Scientist: The target is dihydrofolate reductase from an unclassified Candidatus Micrarchaeota, possibly one domain of it, and the binder is a 74-residue minibinder.
Target sequence: MIILIACVAANRVIGRDGDQPIYLEKDLQRFRALTRGKPVIMGRKTFEAISAKIGGPLPKRPNIVVTHQAKYKRKDVIVCHSVPEALEKAKELGTEVFVIGGQQLFEAALPLADRLELTEVHKDLDGDTYFPVFDSKKWHELVREVNEEGGIDFDFVTYERIR
Starting binder sequence: SKLDEFLAVLKEHEDDPLEEFAERAREELRKYVSDEEAEKVVRAVKLARLLGADPEEMIALLKNFPDVPAPLLQ

Modelled complex:
Amino acid sequence: MIILIACVAANRVIGRDGDQPIYLEKDLQRFRALTRGKPVIMGRKTFEAISAKIGGPLPKRPNIVVTHQAKYKRKDVIVCHSVPEALEKAKELGTEVFVIGGQQLFEAALPLADRLELTEVHKDLDGDTYFPVFDSKKWHELVREVNEEGGIDFDFVTYERIR
Amino acid sequence: SKLDEFLAVLKEHEDDPLEEFAERAREELRKYVSDEEAEKVVRAVKLARLLGADPEEMIALLKNFPDVPAPLLQ
Repeated sequence: MIILIACVAANRVIGRDGDQPIYLEKDLQRFRALTRGKPVIMGRKTFEAISAKIGGPLPKRPNIVVTHQAKYKRKDVIVCHSVPEALEKAKELGTEVFVIGGQQLFEAALPLADRLELTEVHKDLDGDTYFPVFDSKKWHELVREVNEEGGIDFDFVTYERIR
Repeated sequence: SKLDEFLAVLKEHEDDPLEEFAERAREELRKYVSDEEAEKVVRAVKLARLLGADPEEMIALLKNFPDVPAPLLQ
């Protein structure tokens, strides 16, 4: 099962300069709960933003980094050079595989995804990367959980692909 | 080492509410780093904890942190 997980602003922004545009503790707790022990796939810029904040890969789960840089090496992550390679590697590590960003990875993985786990923030945010537009006729909203933190309204939403 | 002493504080408060944990970490760090340096480390360990790191993983992550204060590595 291929799952995309993202925090998405009302204007579909997911990032600014490789970083998340907003900080929500409830979103991080949800992210941890959904992805713990499961392979996570990310682009190099996303990994480097995480590493700059905490000093290394996301704890308690396999980290798979996709990059076109042939000489990119990190001992603490699995490096792949294409999304198909990353998905094959991730399926060796678990039955649920999470794509966590950025925009290029979401665009490449969306046609193959079975489920979307979105945090839909009810606010436009400034940013330079976006979550891809997906066809509402191909996706069924399974669950929506209404939330608030620090005066910001957001929902945790699960979409499942209509077969 | 100072990292071992810091680890002991993180373990002691591992089950505390996040802001209490952060304050205990800050208090320990203020013994040998500036307030500004302490806040950088506290921010990193708070985020690591929210993402599921245990105290030993937090220390391991800090050793690779590019802005880790030199006194902490002693």
The structures and the binding effects we discuss are all computed, not measured, and only experiments could confirm them. The first mutant carries two changes in the binder's helix 3, A44V and L51M. How does it compare with the starting design, our first parent?

Colleague: It is strongly disfavored by the calculation, so the parent stays. In the parent, binder Leu51 packs against the target's Phe31, Ile54, Leu58 and Pro59, and its backbone hydrogen-bonds to Arg61. Ala44 only grazes Lys53 and Ile54. In the mutant, neither new residue is placed reliably enough to read its contacts. Losing Leu51's fit in that greasy pocket may matter, but the two changes can't be separated.

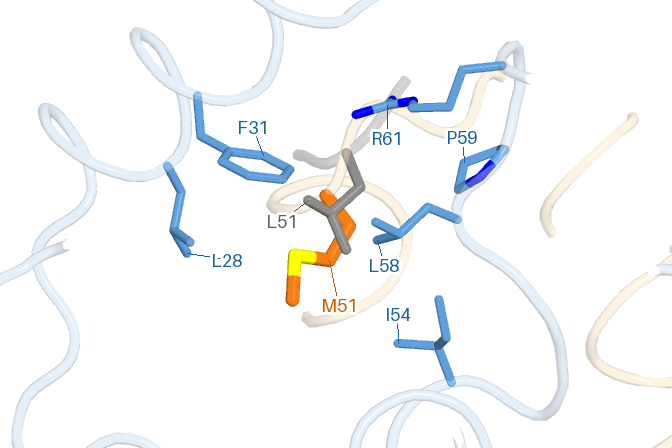
Close-up of L51M, with the old side chain gray, the new one orange and the target's Leu28, Phe31, Ile54, Leu58, Pro59 and Arg61 blue. The close-ups each come from a single predicted structure, whose polar contacts are dashed; some don't hold up in repeat predictions, and the text doesn't count them.

Scientist: Next is a single change in helix 4, N64F, which swaps a small polar side chain for a large aromatic one. What happens?

Colleague: N64F is a much poorer predicted binder than the parent, which is kept. Asn64 makes only slight contact with the target's Gly55, so little was there to lose. The model can't settle where Phe64 goes. Perhaps a bulky ring is simply too large for this spot.

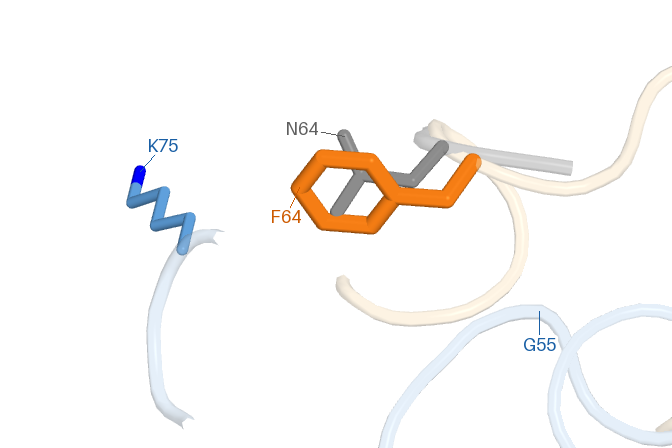
Close-up of N64F, with the target's Gly55 and Lys75.

Scientist: Back in helix 3, R49I and L51F come together. One removes a charge, and the other trades a leucine for an aromatic ring. Does the pair help?

Colleague: No, this mutant underperforms the parent in silico by a wide margin and is dropped. Arg49 has only a light touch on the target's Arg32, while Leu51 holds the hydrophobic contacts with Phe31, Ile54, Leu58 and Pro59. Neither replacement has a dependable predicted position. Phe51 may be too big for the space leucine fills, though Ile49 could share the blame.

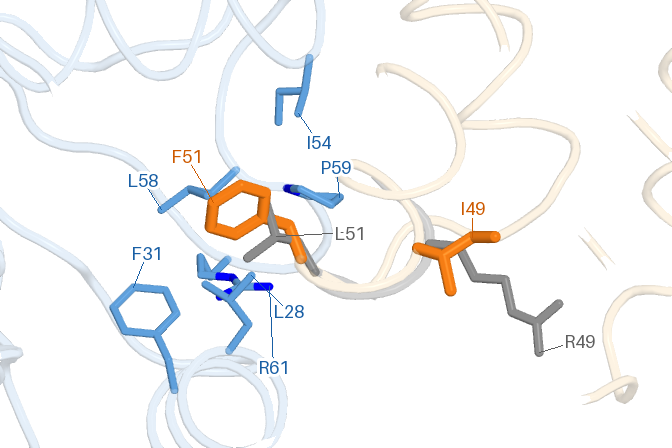
Close-up of L51F and R49I, with the target's Leu28, Phe31, Ile54, Leu58, Pro59 and Arg61.

Scientist: The same two positions can be changed the other way, with R49Y adding a ring and L51A cutting the leucine down. How does that mutant do?

Colleague: The calculation again comes down heavily against it, and the parent remains. Tyr49 and Ala51 both lack a trustworthy placement, so only the old contacts can guide us. Alanine is too small to cover what Leu51 covers on the target, which is a likely part of the problem. The effect of Tyr49 is not isolated.

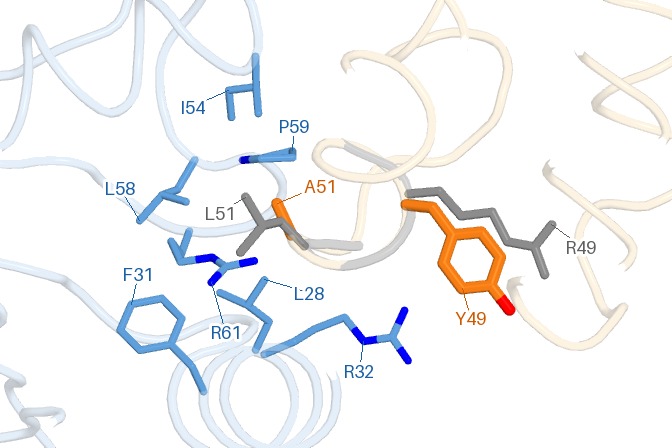
Close-up of L51A and R49Y, with the target's Leu28, Phe31, Arg32, Ile54, Leu58, Pro59 and Arg61.

Scientist: Then take position 49 alone. What does R49A do?

Colleague: It is neither favored nor disfavored to any real degree, and the parent is retained. Arg49's slight contact with the target's Arg32 gives way to a hydrogen bond from the backbone of Ala49 to that same residue. Nearby, binder Leu50 now packs on Glu25 and Leu61 on Gly55. The arginine side chain seems to contribute little, as might be expected when it faces another positive charge.

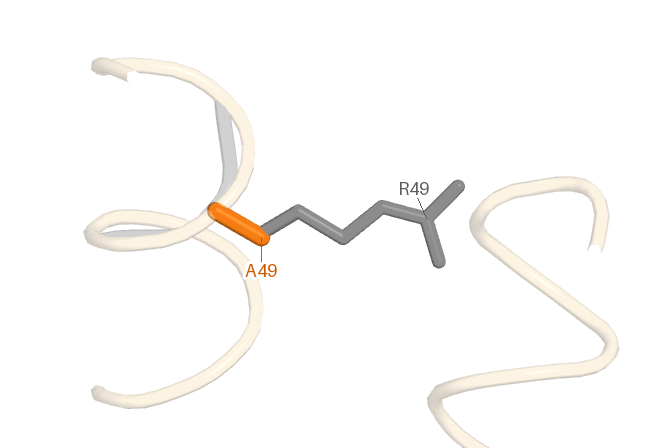
Close-up of R49A, where no target residue is close enough to be drawn.

Scientist: The next mutant pairs A48S in helix 3 with L61F in helix 4. Is it any different from the parent?

Colleague: Hardly; the two come out about level, and the parent is not replaced. Ser48 brushes the target's Ile54 and Pro59 just as Ala48 does. Phe61 keeps Leu61's packing on Ile54 and Gly56 and extends it to Gly55, Pro57 and Pro59. That wider contact brings no clear predicted gain, though a cost from Ser48 could be hiding one.

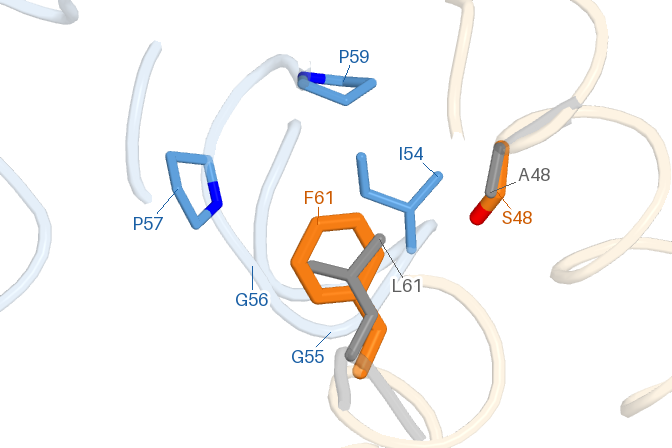
Close-up of L61F and A48S, with the target's Ile54, Gly55, Gly56, Pro57 and Pro59.

Scientist: What about A48K with L51A, a long charged side chain beside a shortened one?

Colleague: That pair is a far poorer predicted binder, so it goes no further. The model gives no reliable position for Lys48 or Ala51. Ala48 sits lightly against Ile54 and Pro59, a nonpolar patch where a charge is unlikely to be welcome, and Leu51's broad packing is cut back as well. Either change could be responsible.

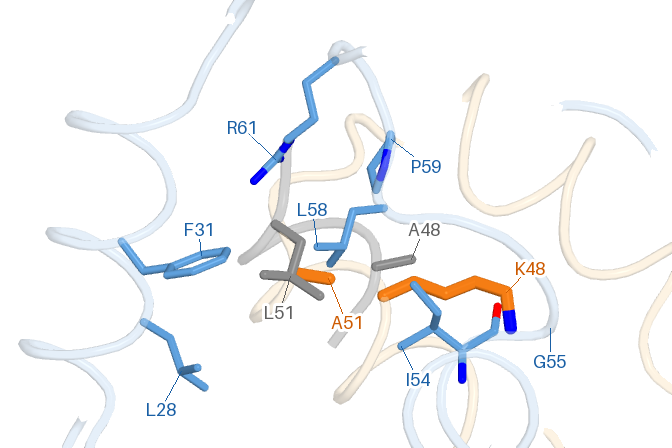
Close-up of L51A and A48K, with the target's Leu28, Phe31, Ile54, Gly55, Leu58, Pro59 and Arg61.

Scientist: Position 48 can also be made smaller. How does A48G fare by itself?

Colleague: It is disfavored by the calculation, and the parent holds. Gly48 still grazes the target's Ile54 and Pro59, and binder Leu61 even picks up packing on Gly55, so the contacts don't account for the drop. Glycine generally loosens helices, which may be the cost here.

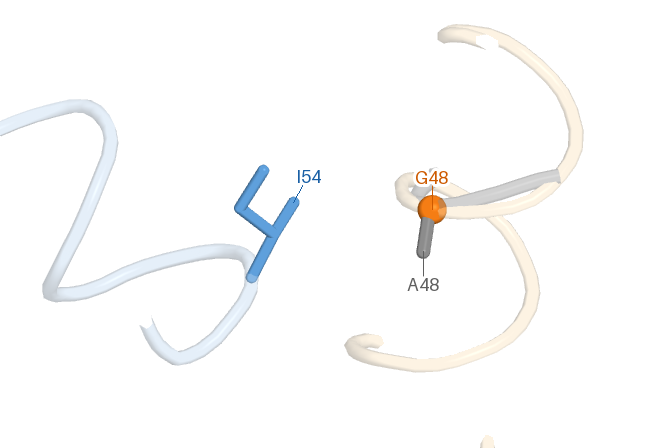
Close-up of A48G, with the target's Ile54.

Scientist: R43E reverses a charge in helix 3. What does the calculation say?

Colleague: This mutant outperforms the parent in silico and becomes the new parent, so Glu43 is carried forward. Neither Arg43 nor Glu43 keeps a steady contact with the target, so the contacts offer no explanation. It would be a mistake to read a new salt bridge into this result.

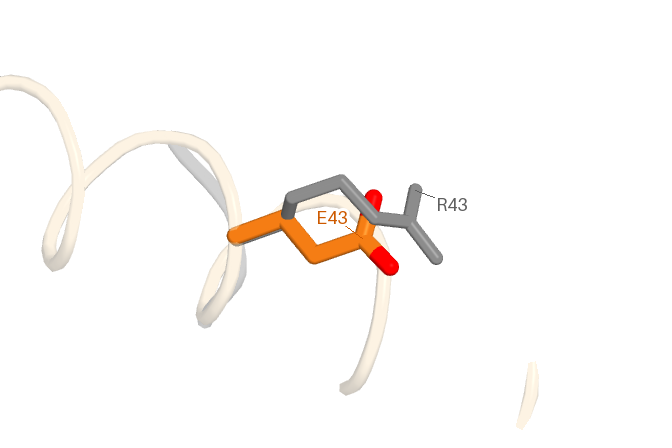
Close-up of R43E, where no target residue is close enough to be drawn.

Scientist: With Glu43 in place, the next change is L47F, also in helix 3. Does a larger hydrophobic residue suit that position?

Colleague: Leucine does better: L47F is a poorer predicted binder, and the Glu43 parent stays. Leu47 packs on the target's Leu28, Lys53 and Ile54. Phe47 reaches Tyr23 and keeps Leu28 and Lys53, but gives up Ile54. Elsewhere, binder Leu61 gains Gly55 while Phe65 loses Lys53. The ring may be too large to keep the original packing intact.

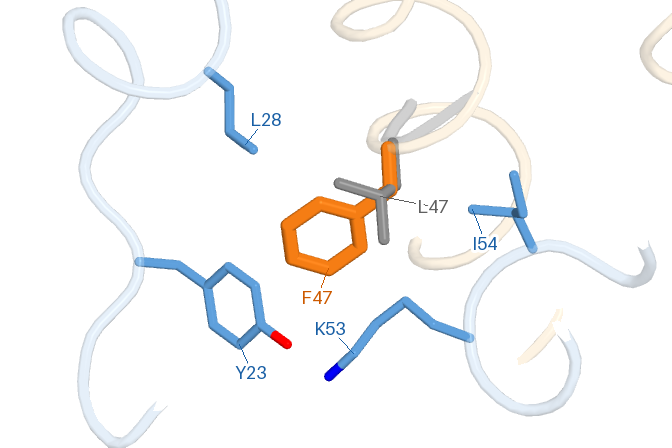
Close-up of L47F, with the target's Tyr23, Leu28, Lys53 and Ile54.

Scientist: Two helix 4 residues change together in E57Y and L61E. One loses its charge and the other gains one. What is the result?

Colleague: A steep predicted loss, so the parent is unchanged. Glu57 forms a salt bridge with the target's Lys60. Tyr57 has none, packing instead on Pro59 while its side chain hydrogen-bonds to the backbone of the target's Pro57. Leu61 packs on Ile54 and Gly56, whereas Glu61 packs on Gly55 and Gly56 and lies near Asp76, another negative charge. Lost charge pairing and new repulsion are both plausible causes, and this mutant can't rank them.

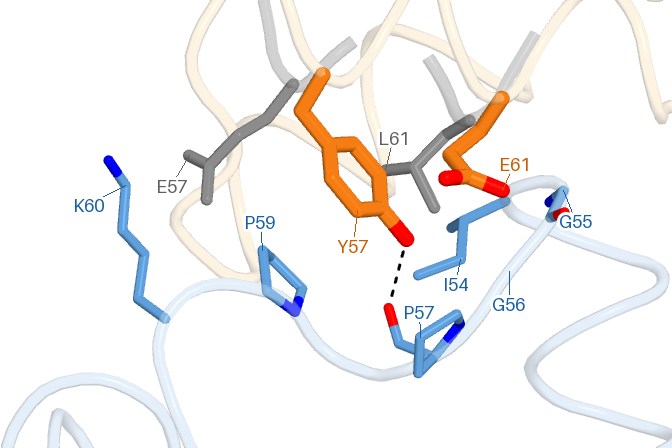
Close-up of L61E and E57Y, with the target's Ile54, Gly55, Gly56, Pro57, Pro59 and Lys60.

Scientist: E57D keeps the negative charge at 57 but shortens the side chain. Does that matter?

Colleague: It does, and E57D is favored by the calculation. The new parent carries Glu43 and Asp57. Asp57 keeps both the salt bridge to the target's Lys60 and the packing on it, and adds packing on Pro59. The shorter acid may simply fit better here while still pairing with the lysine.

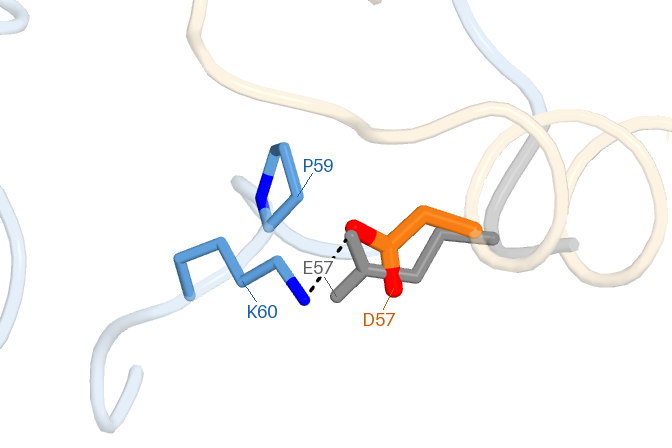
Close-up of E57D, with the target's Pro59 and Lys60.

Scientist: Position 64 comes up again, this time with a polar replacement, N64Q. How does it compare?

Colleague: It underperforms the parent in silico, and Asn64 is kept. Gln64 is longer and brushes the target's Arg74 and Asp76 as well as Gly55, but these touches are slight. Meanwhile binder Leu50 loses its packing on Leu28. That lost hydrophobic contact may outweigh the little gained.

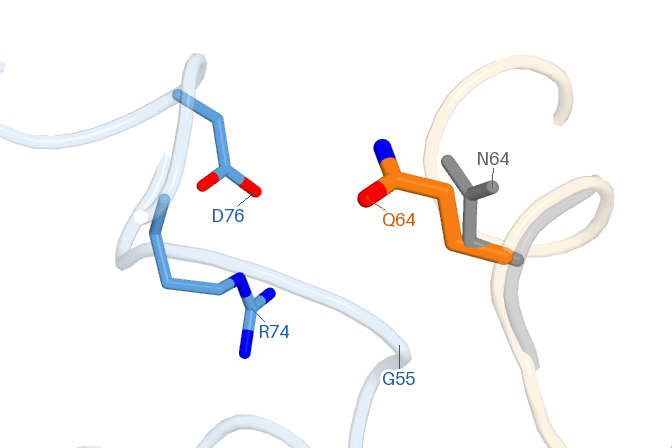
Close-up of N64Q, with the target's Gly55, Arg74 and Asp76.

Scientist: In helix 3, A44S adds a single hydroxyl group. What does it do?

Colleague: A44S is disfavored, so Ala44 remains in the parent. Ala44 makes only marginal contact with the target's Lys53 and Ile54, while the Ser44 side chain gains a hydrogen bond to the backbone of Lys53. On contacts alone that looks like an improvement, so they don't explain the result.

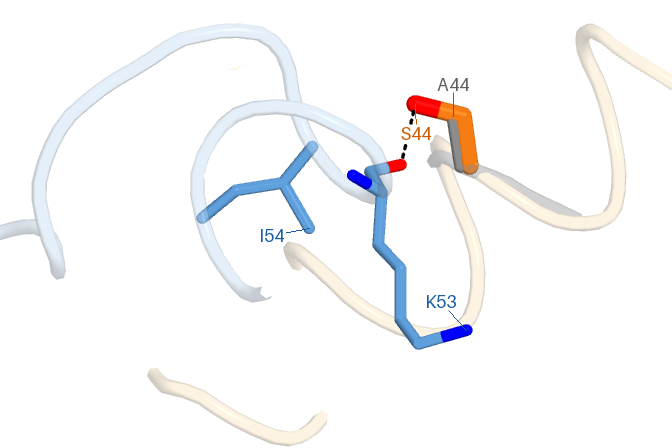
Close-up of A44S, with the target's Lys53 and Ile54.

Scientist: P66R puts a long positive side chain in the loop after helix 4. Is it an advantage?

Colleague: The calculation sees no real difference, and the parent stands. Pro66 lightly touches the target's Ser51 and Ala52, and Arg66 holds no steady contact at all. So little was at stake that a neutral outcome is unsurprising.

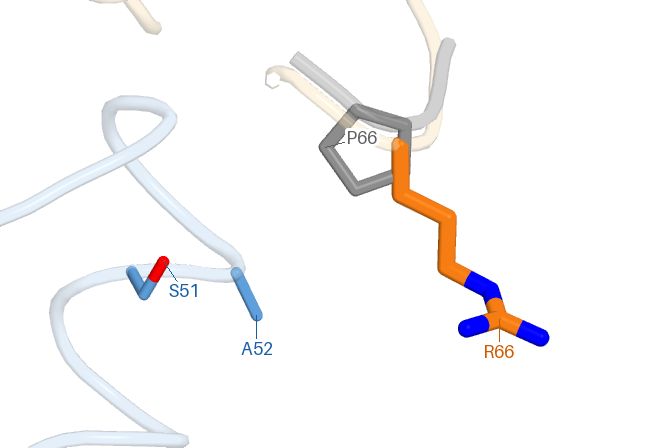
Close-up of P66R, with the target's Ser51 and Ala52.

Scientist: Now L61Y in helix 4 comes with F65K in the following loop, so both hydrophobic side chains gain a polar group. Where does this mutant land?

Colleague: It is a better predicted binder than the parent and replaces it. Tyr61 keeps Leu61's packing on the target's Ile54 and Gly56, adds Gly55, and its side chain hydrogen-bonds to the backbone of Pro57. Phe65 packs on Gly55; Lys65 does too, adds Ile54, and its side chain hydrogen-bonds to the backbone of Ala52. Pairing nonpolar contact with a polar group seems to suit this stretch, but the changes came together and neither can claim the credit.

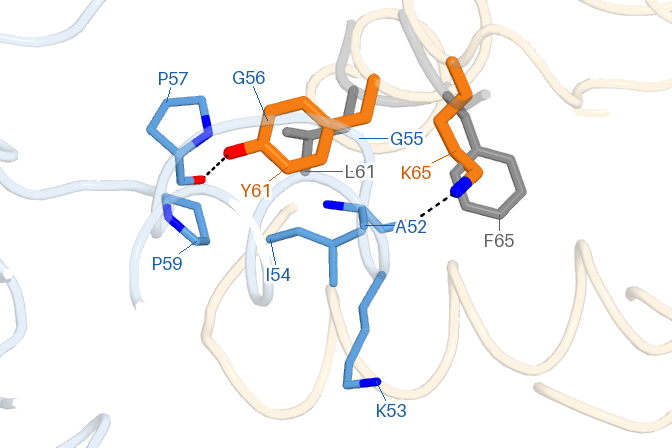
Close-up of L61Y and F65K, with the target's Ala52, Lys53, Ile54, Gly55, Gly56, Pro57 and Pro59.

Scientist: Which design is best overall, then?

Colleague: This last one, with R43E, E57D, L61Y and F65K. It is a far better predicted binder than the starting design, and its interface is modelled with confidence.
Final binder sequence: SKLDEFLAVLKEHEDDPLEEFAERAREELRKYVSDEEAEKVVEAVKLARLLGADPEDMIAYLKNKPDVPAPLLQ

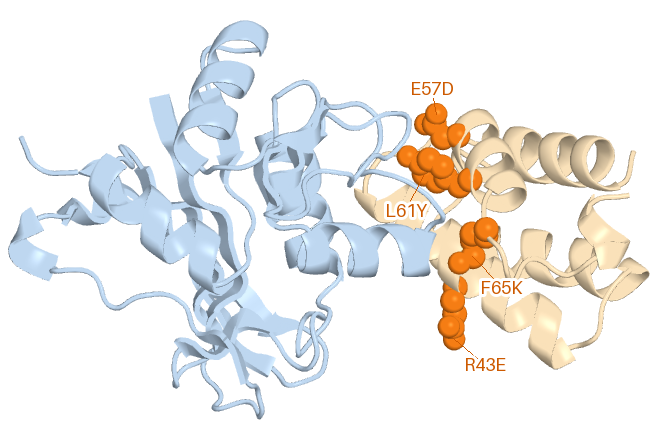
The whole final complex, with the target pale blue, the binder pale orange and the side chains that differ from the start as orange spheres.

Scientist: What does this target want from a binder?

Colleague: The predictions favor a leucine-rich helix 3 against the target's nonpolar patch. Leu51 sits at its center, on Phe31, Ile54, Leu58 and Pro59. Methionine, phenylalanine and alanine there all came with steep predicted losses, though always alongside a second change. Leu47 is preferred to phenylalanine. Small residues suit the tight positions: Ala44 over serine, and Ala48 over glycine, while serine at 48 is tolerated beside Phe61.

Around the target's Lys60, the binder wants negative charge. Asp57 is favored over glutamate, and Asp54 also forms a salt bridge there, though it was never varied. Along Ile54 to Pro57, position 61 suits a side chain that packs and can also hydrogen-bond, as tyrosine does, with Lys65 reaching the backbone of Ala52. That advice rests on the pair. A negative charge at 61 looks risky near Asp76, though it was tried only together with E57Y.

At position 64, keep asparagine: phenylalanine is much worse and glutamine is worse. Arg49's side chain looks dispensable, since alanine does as well. Glu43 is worth keeping, with its benefit unexplained. And an added contact is no guarantee: A44S gains a hydrogen bond and still scores as a poorer predicted binder.